The target was a cadherin domain of human protocadherin Fat 4.

Target sequence: LKSKYFTPVTKNVKVGTKLIRVTAIDDKDFGLNSEVEYFISNDNHLGKFKLDNDTGWISVASSLISDLNQNFFITVTAKDKGNPPLSSQATVHITVTEENYHTPEF

Starting nanobody, numbered sequentially along the chain: QWQLVESGGGLVQAGGSLRLSCTASGFTGPPFIMGWYRQTAGNEREWVAFILVNGYSEYADSVKGRFTISRDNAKNTVYLQMNSLKPEDTAVYYCAAYKLRGGFVFLDEPAYWGQGTPVTVSS

Folding the sequences together gives this model.
Amino acid sequence: LKSKYFTPVTKNVKVGTKLIRVTAIDDKDFGLNSEVEYFISNDNHLGKFKLDNDTGWISVASSLISDLNQNFFITVTAKDKGNPPLSSQATVHITVTEENYHTPEF
Amino acid sequence: QWQLVESGGGLVQAGGSLRLSCTASGFTGPPFIMGWYRQTAGNEREWVAFILVNGYSEYADSVKGRFTISRDNAKNTVYLQMNSLKPEDTAVYYCAAYKLRGGFVFLDEPAYWGQGTPVTVSS
Repeated sequence: LKSKYFTPVTKNVKVGTKLIRVTAIDDKDFGLNSEVEYFISNDNHLGKFKLDNDTGWISVASSLISDLNQNFFITVTAKDKGNPPLSSQATVHITVTEENYHTPEF
Repeated sequence: QWQLVESGGGLVQAGGSLRLSCTASGFTGPPFIMGWYRQTAGNEREWVAFILVNGYSEYADSVKGRFTISRDNAKNTVYLQMNSLKPEDTAVYYCAAYKLRGGFVFLDEPAYWGQGTPVTVSS
């Protein structure tokens, strides 16, 4: 895993929207049949986001309309089902932007 | 066509200051993350600083306290104020911008680079 993921989200995002998927693909030695579980191990988001333990999707759990320009930091741990389990961590930076912000395109 | 154009490089004595600018054009709006890298001959480019569209920034340890990154989104311009310059800061400085991949950005893979602006710090 890369240690940091960065993603923007607009303040008017719909609750339930999937934002970003954390994956453990760079941890090549999780084993051939690895099933990986994901959990939030540290955060400052006060319930604004949730993580799907099986897929690694982070989604919006409550309204961000009052959070313009806030940065939320979520540390996600990926853990395989080995014995002993192997684990790795990544931090997701979520930046709340204006409702009209679009990432640049050509 | 997109373009990143650096300016402000030059020759300066140790202890001096320079301000680099990088103007982005051909983008549909301000890039989410922009940054500065530097490169000496025979070495890989070294990350210096990045700044998010909302102004959040981080710095390499080697420049912390001496360099300040800032941006003006209305002008699509990012700045690097370099104070207390040392001969070790001599390099070609590159502006960089990042592209989202799968909804996120990896900081080790800038997608867009400027041509570079040389900075020489003499002792």

Every structure and every change in binding described here came from prediction, not measurement.

## Variant 1: I33K

The starting nanobody served as the first parent, the design to beat. Its I33, in the CDR1 loop, rested against target F6 and was swapped for lysine. The variant's affinity was estimated to be far lower than the parent's. No reliable bound arrangement emerged, plausibly because a charged amine is costly to bury beside a phenyl ring. The swap was dropped.

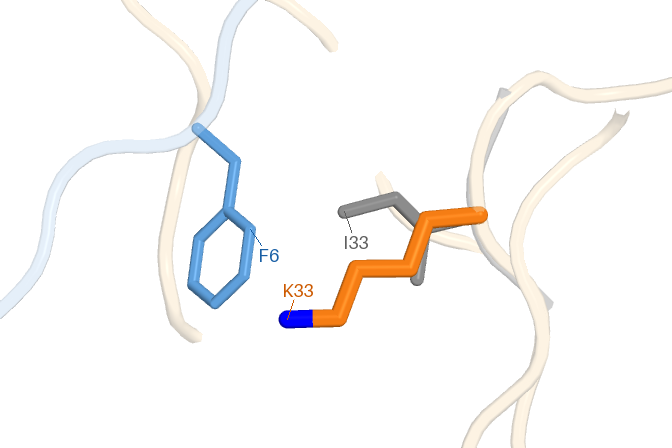
The I33K swap beside target F6, with the old side chain in gray, the new one in orange and the target in blue. Throughout, dashed lines are the polar contacts of just the one model drawn; the text counts only contacts that most of the models share.

## Variant 2: E58D

Binder E58, in CDR2, formed a salt bridge with target K4 and was shortened to aspartate. The predicted outcome for binding was essentially no change. D58 made no steady contact with the target, which suggested that the salt bridge contributed little, as is common where water competes for the charges. The parent kept E58.

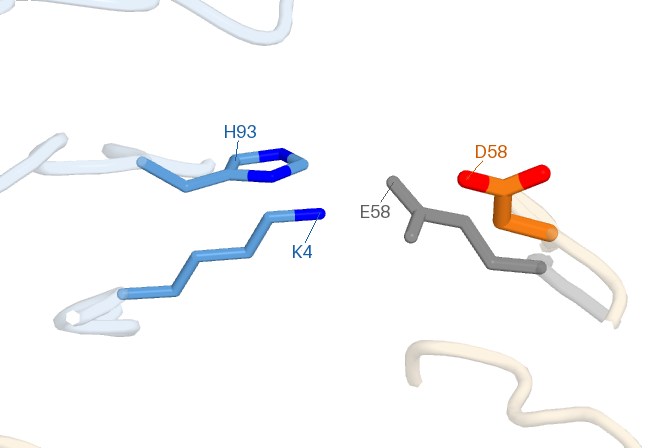
The E58D swap with target K4 and H93.

## Variant 3: I33T

Binder I33, the CDR1 contact with target F6, was next replaced by threonine. The computed outcome was a large loss of binding. The nanobody could not be placed with confidence. Threonine is branched like isoleucine and uncharged, but smaller and more polar, so the position probably needed nonpolar bulk as well as neutrality. I33 stayed.

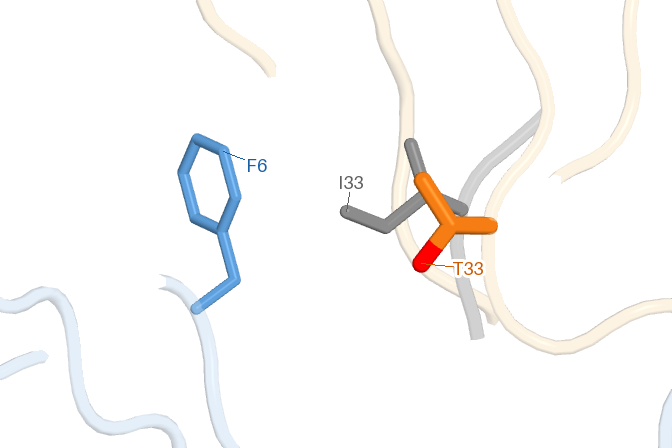
The I33T swap beside target F6.

## Variant 4: G29L

Binder G29, in CDR1, only grazed target P104 and was swapped for leucine. On this prediction, G29L would make binding much weaker. The model gave no trustworthy complex, and glycine's faint contact did not explain so large an effect. The parent was unchanged.

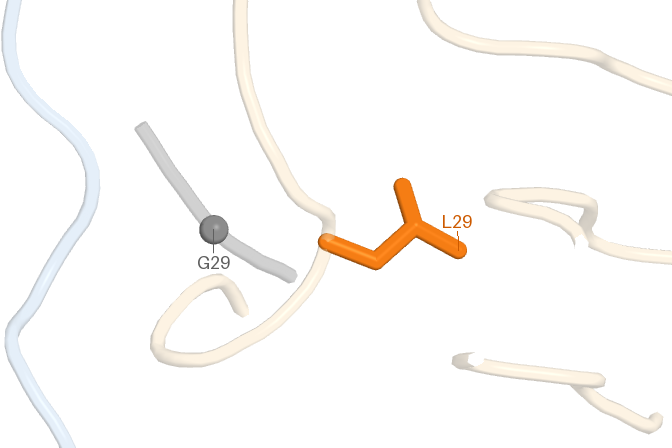
The G29L variant laid onto the parent's pose, with no target residue close enough to be drawn.

## Variant 5: L107A

Binder L107, in CDR3, lay against target F6 and was trimmed to alanine. The variant's affinity was estimated to be close to the parent's. A107 still reached F6, although binder V53 lost its contact with target Y101. Most of the leucine side chain therefore seemed dispensable. With nothing gained, the swap was not kept.

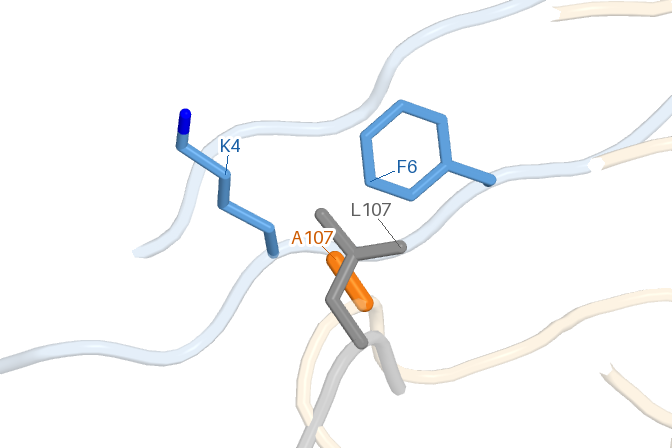
The L107A swap with target K4 and F6.

## Variant 6: N54W

Binder N54, in CDR2, hydrogen-bonded to target N71 and the backbone of N69, while packing against N69 and T95. It was changed to tryptophan, and the predicted outcome for binding was a decline. No dependable pose was found. A bulky indole probably could not stand in for a compact amide that both donates and accepts hydrogen bonds. N54 was retained.

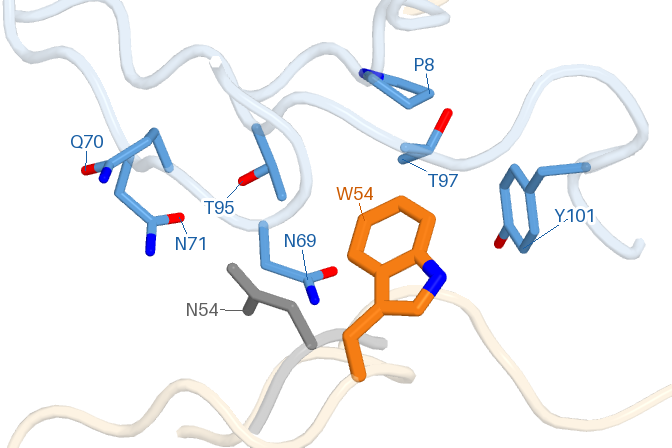
The N54W swap among target residues including N69, N71 and T95.

## Variant 7: F106M

The binder's F106, in CDR3, packed against target Y5 and was swapped for methionine. The modelled outcome was a gain in binding. M106 kept the Y5 contact, and elsewhere binder L52 picked up target H93. A flexible side chain may have fitted the tyrosine better than a rigid ring, though the contacts alone did not establish this. The variant became the parent.

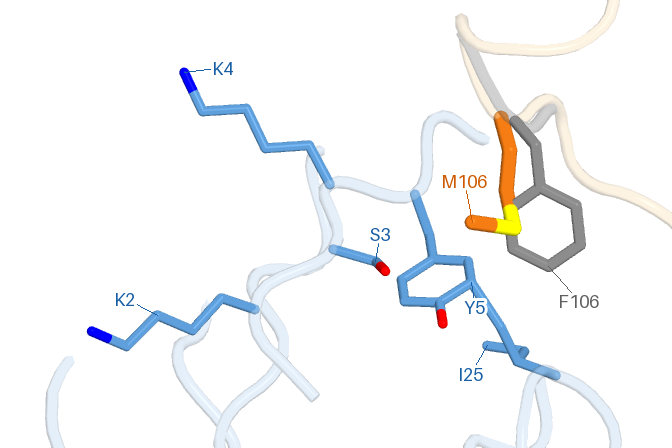
The F106M swap with target Y5 and nearby K2, S3, K4 and I25.

## Variant 8: E58W

In the new parent, binder E58, the salt-bridge partner of target K4, was replaced by tryptophan. On this prediction, E58W would make binding weaker. W58 settled against target F6 and binder L52 lost its own contact there, while binder T28 gained packing against target E105. Since aspartate had given up the salt bridge at no evident cost, crowding around F6 was the likelier cause. The swap was discarded.

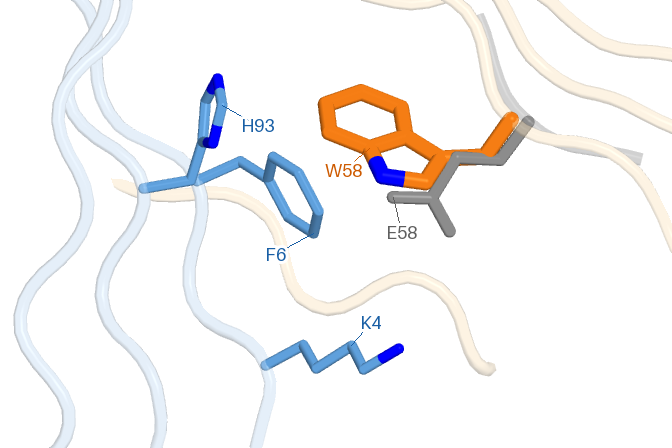
The E58W swap with target K4, F6 and H93.

## Variant 9: Y56T

Binder Y56, in CDR2, lay across the target strand residues N71, F73 and H93 and was swapped for threonine. The variant's affinity was estimated to be far below the parent's. Its position on the target became uncertain. Threonine was presumably too short to cover the surface spanned by tyrosine's broad ring. The parent kept Y56.

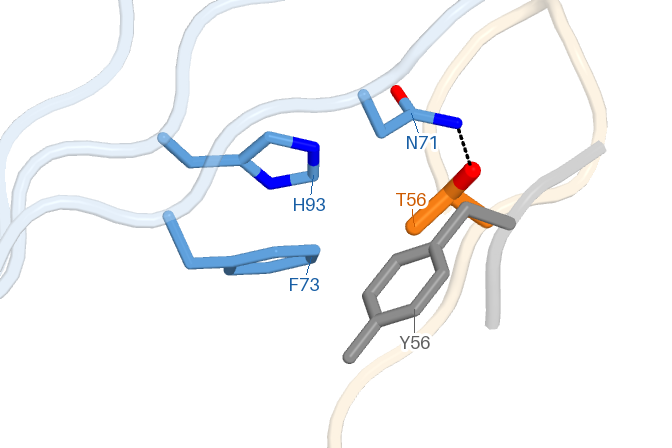
The Y56T swap with target N71, F73 and H93.

## Variant 10: I33M

Binder I33, still resting on target F6, was changed to methionine. The predicted outcome for binding was an improvement. M33 held the F6 contact, and the packing around that ring shifted, with binder V105 joining in and L107 easing away. Unlike lysine or threonine, methionine kept the site nonpolar, and its longer, unbranched chain may have followed the ring more closely. I33M was carried forward with F106M.

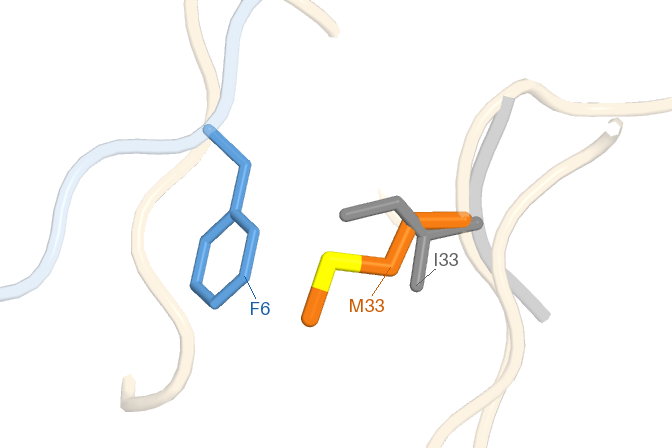
The I33M swap beside target F6.

## Variant 11: F32L

Binder F32, in CDR1, touched target F6, T7, P8 and T95, and its backbone hydrogen-bonded to target Y101. The computed outcome of swapping it for leucine was a loss of binding. L32 preserved the backbone bond but packed only against P8, and binder L52 lost target H93. Hydrophobicity alone seemed insufficient here without the ring's reach across neighbouring strands. F32 stayed.

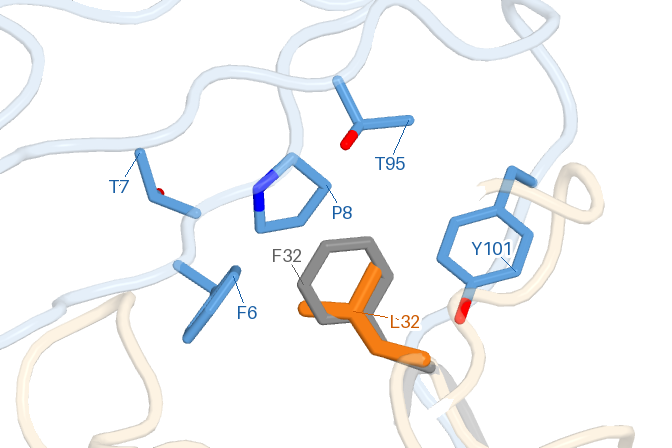
The F32L swap with target F6, T7, P8, T95 and Y101.

## Variant 12: P30F

Binder P30, in CDR1, hydrogen-bonded through its backbone to target Y101 and was replaced by phenylalanine. On this prediction, P30F would leave binding about the same. F30 made the same bond, although binder T28 lost its hydrogen bonding to the backbone of target E105. A contact made by the main chain probably left the side chain fairly free to vary. The swap was not adopted.

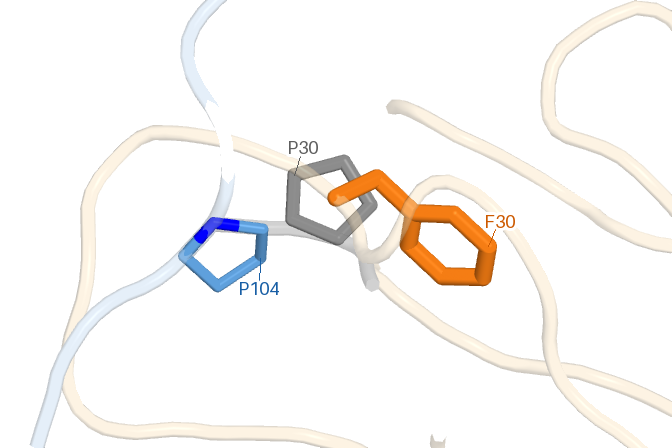
The P30F swap near target P104.

## Variant 13: Y56L

Binder Y56, covering target N71, F73 and H93, was this time swapped for leucine. The variant's affinity was estimated to be much lower than the parent's. No convincing complex was obtained. Leucine is larger and more hydrophobic than threonine yet also failed, pointing to a need for tyrosine's flat ring, its hydroxyl or both. Y56 remained.

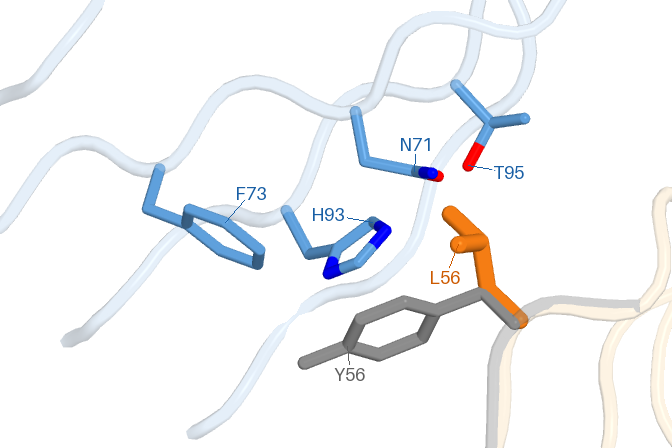
The Y56L variant laid onto the parent's pose, with target N71, F73, H93 and T95.

## Variant 14: L107D

Binder L107, by now only brushing target K4 and F6, was changed to aspartate. The predicted outcome for binding was no real change. D107 packed against both residues but formed no salt bridge with the lysine. Together with the alanine result, this suggested a tolerant position at the edge of the interface. The parent kept L107.

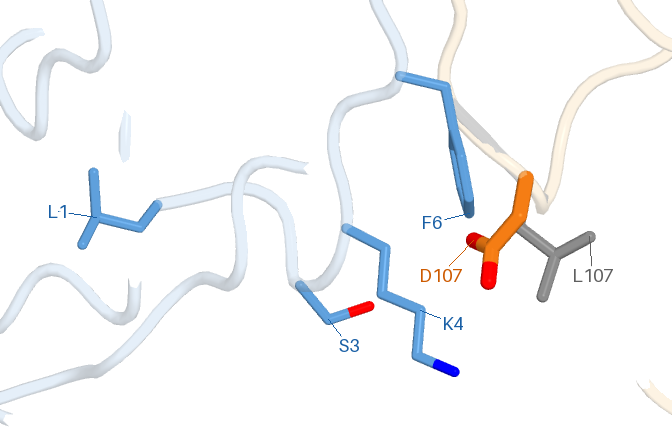
The L107D swap with target L1, S3, K4 and F6.

## Variant 15: G29R

Binder G29, with its glancing contact to target P104, was swapped for arginine. The modelled outcome was a gain in binding. R29 lay against target E99 and Y101 and hydrogen-bonded to the backbones of N100, Y101 and T103, as well as to the T103 side chain. Binder F32 traded its backbone bond to target Y101 for packing, binder L100 gained target Y101 and H102, and binder T28 lost hydrogen bonds to the backbone of target E105.

Loops often expose backbone carbonyls, and arginine's guanidinium group can donate hydrogen bonds to them. Leucine cannot, which probably helped explain their different outcomes. This variant became the parent.

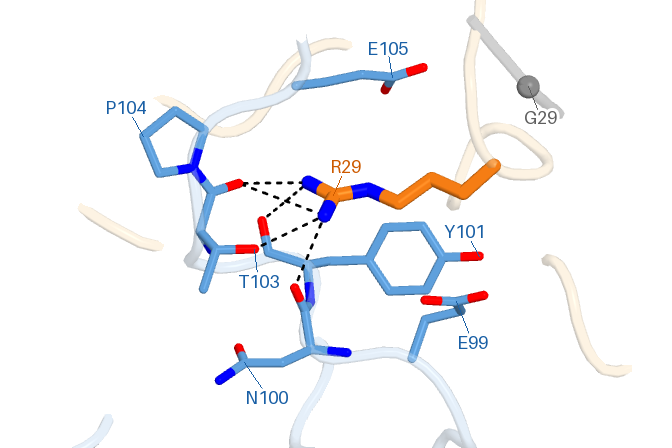
The G29R swap with target E99, N100, Y101, T103, P104 and E105.

## Variant 16: R29F

Binder R29, which packed and hydrogen-bonded along the target loop between E99 and T103, was replaced by phenylalanine. On this prediction, R29F would make binding far weaker. The nanobody no longer had a well-defined placement. Like leucine, phenylalanine brought bulk without side-chain hydrogen bond donors, apparently a poor match for this loop. R29 was retained.

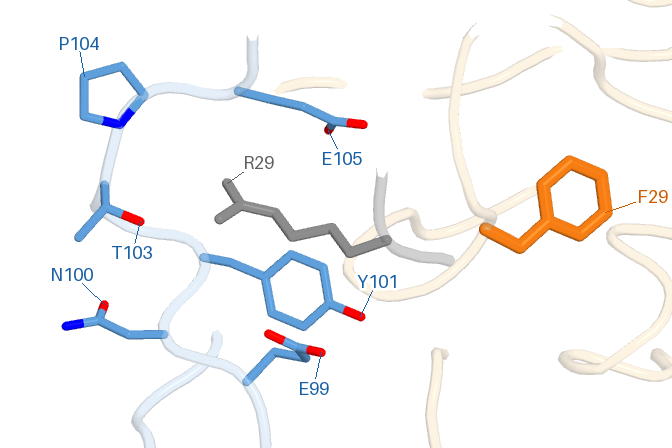
The R29F variant laid onto the parent's pose, with target residues including E99, N100, Y101 and T103.

## Variant 17: D108K

Binder D108, in CDR3, had no lasting contact with the target and was swapped for lysine, reversing its charge. The variant's affinity was estimated to be close to the parent's. K108 did not engage the target either, which probably explained why the charge mattered so little. The swap was not kept.

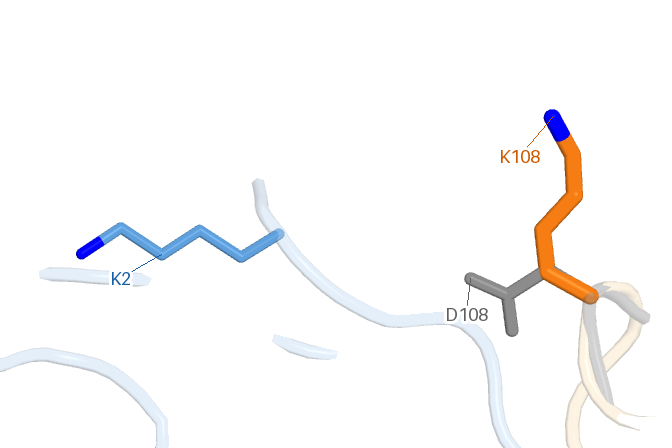
The D108K swap near target K2.

## The best design and what the target favored

The best design carried G29R, I33M and F106M. It was predicted to bind far better than the starting nanobody, with moderate confidence in the modelled interface.

Final sequence: QWQLVESGGGLVQAGGSLRLSCTASGFTRPPFMMGWYRQTAGNEREWVAFILVNGYSEYADSVKGRFTISRDNAKNTVYLQMNSLKPEDTAVYYCAAYKLRGGFVMLDEPAYWGQGTPVTVSS

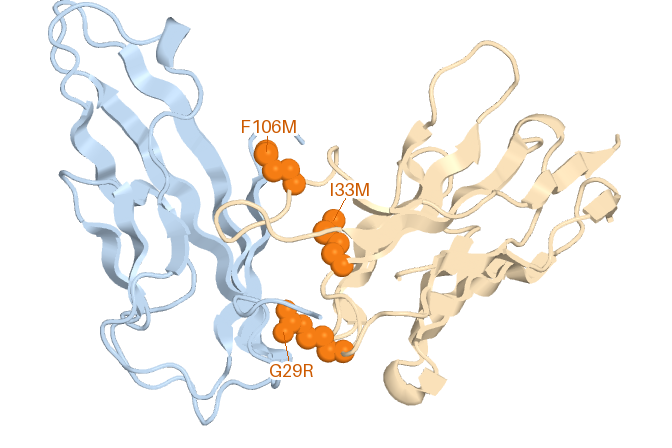
The whole final complex, with the target in pale blue, the binder in pale orange and the side chains that differ from the start as orange spheres.

Along the target strand bearing Y5 and F6, the predictions favored flexible, nonpolar side chains: methionine at binder position 33 against F6, and at 106 against Y5. Binder F50 and the stretch from G103 to V105 also contacted this strand but were never varied. Where a binder residue spanned a broader surface, aromatic rings were preferred, with F32 reaching from target F6 and P8 to T95, and Y56 covering target N71, F73 and H93.

At the polar sites, the predictions favored hydrogen-bonding side chains: a compact asparagine at binder position 54 for target N69 and N71, and a long arginine at 29 for the target loop from E99 to T103. Binder positions 30, 107 and 108 tolerated the swaps tried, and the salt bridge from 58 appeared optional.

On these predictions, a binder should avoid charged or small polar residues at 33, smaller nonaromatic residues at 32 and 56, tryptophan at 54 or 58, and purely hydrophobic bulk at 29.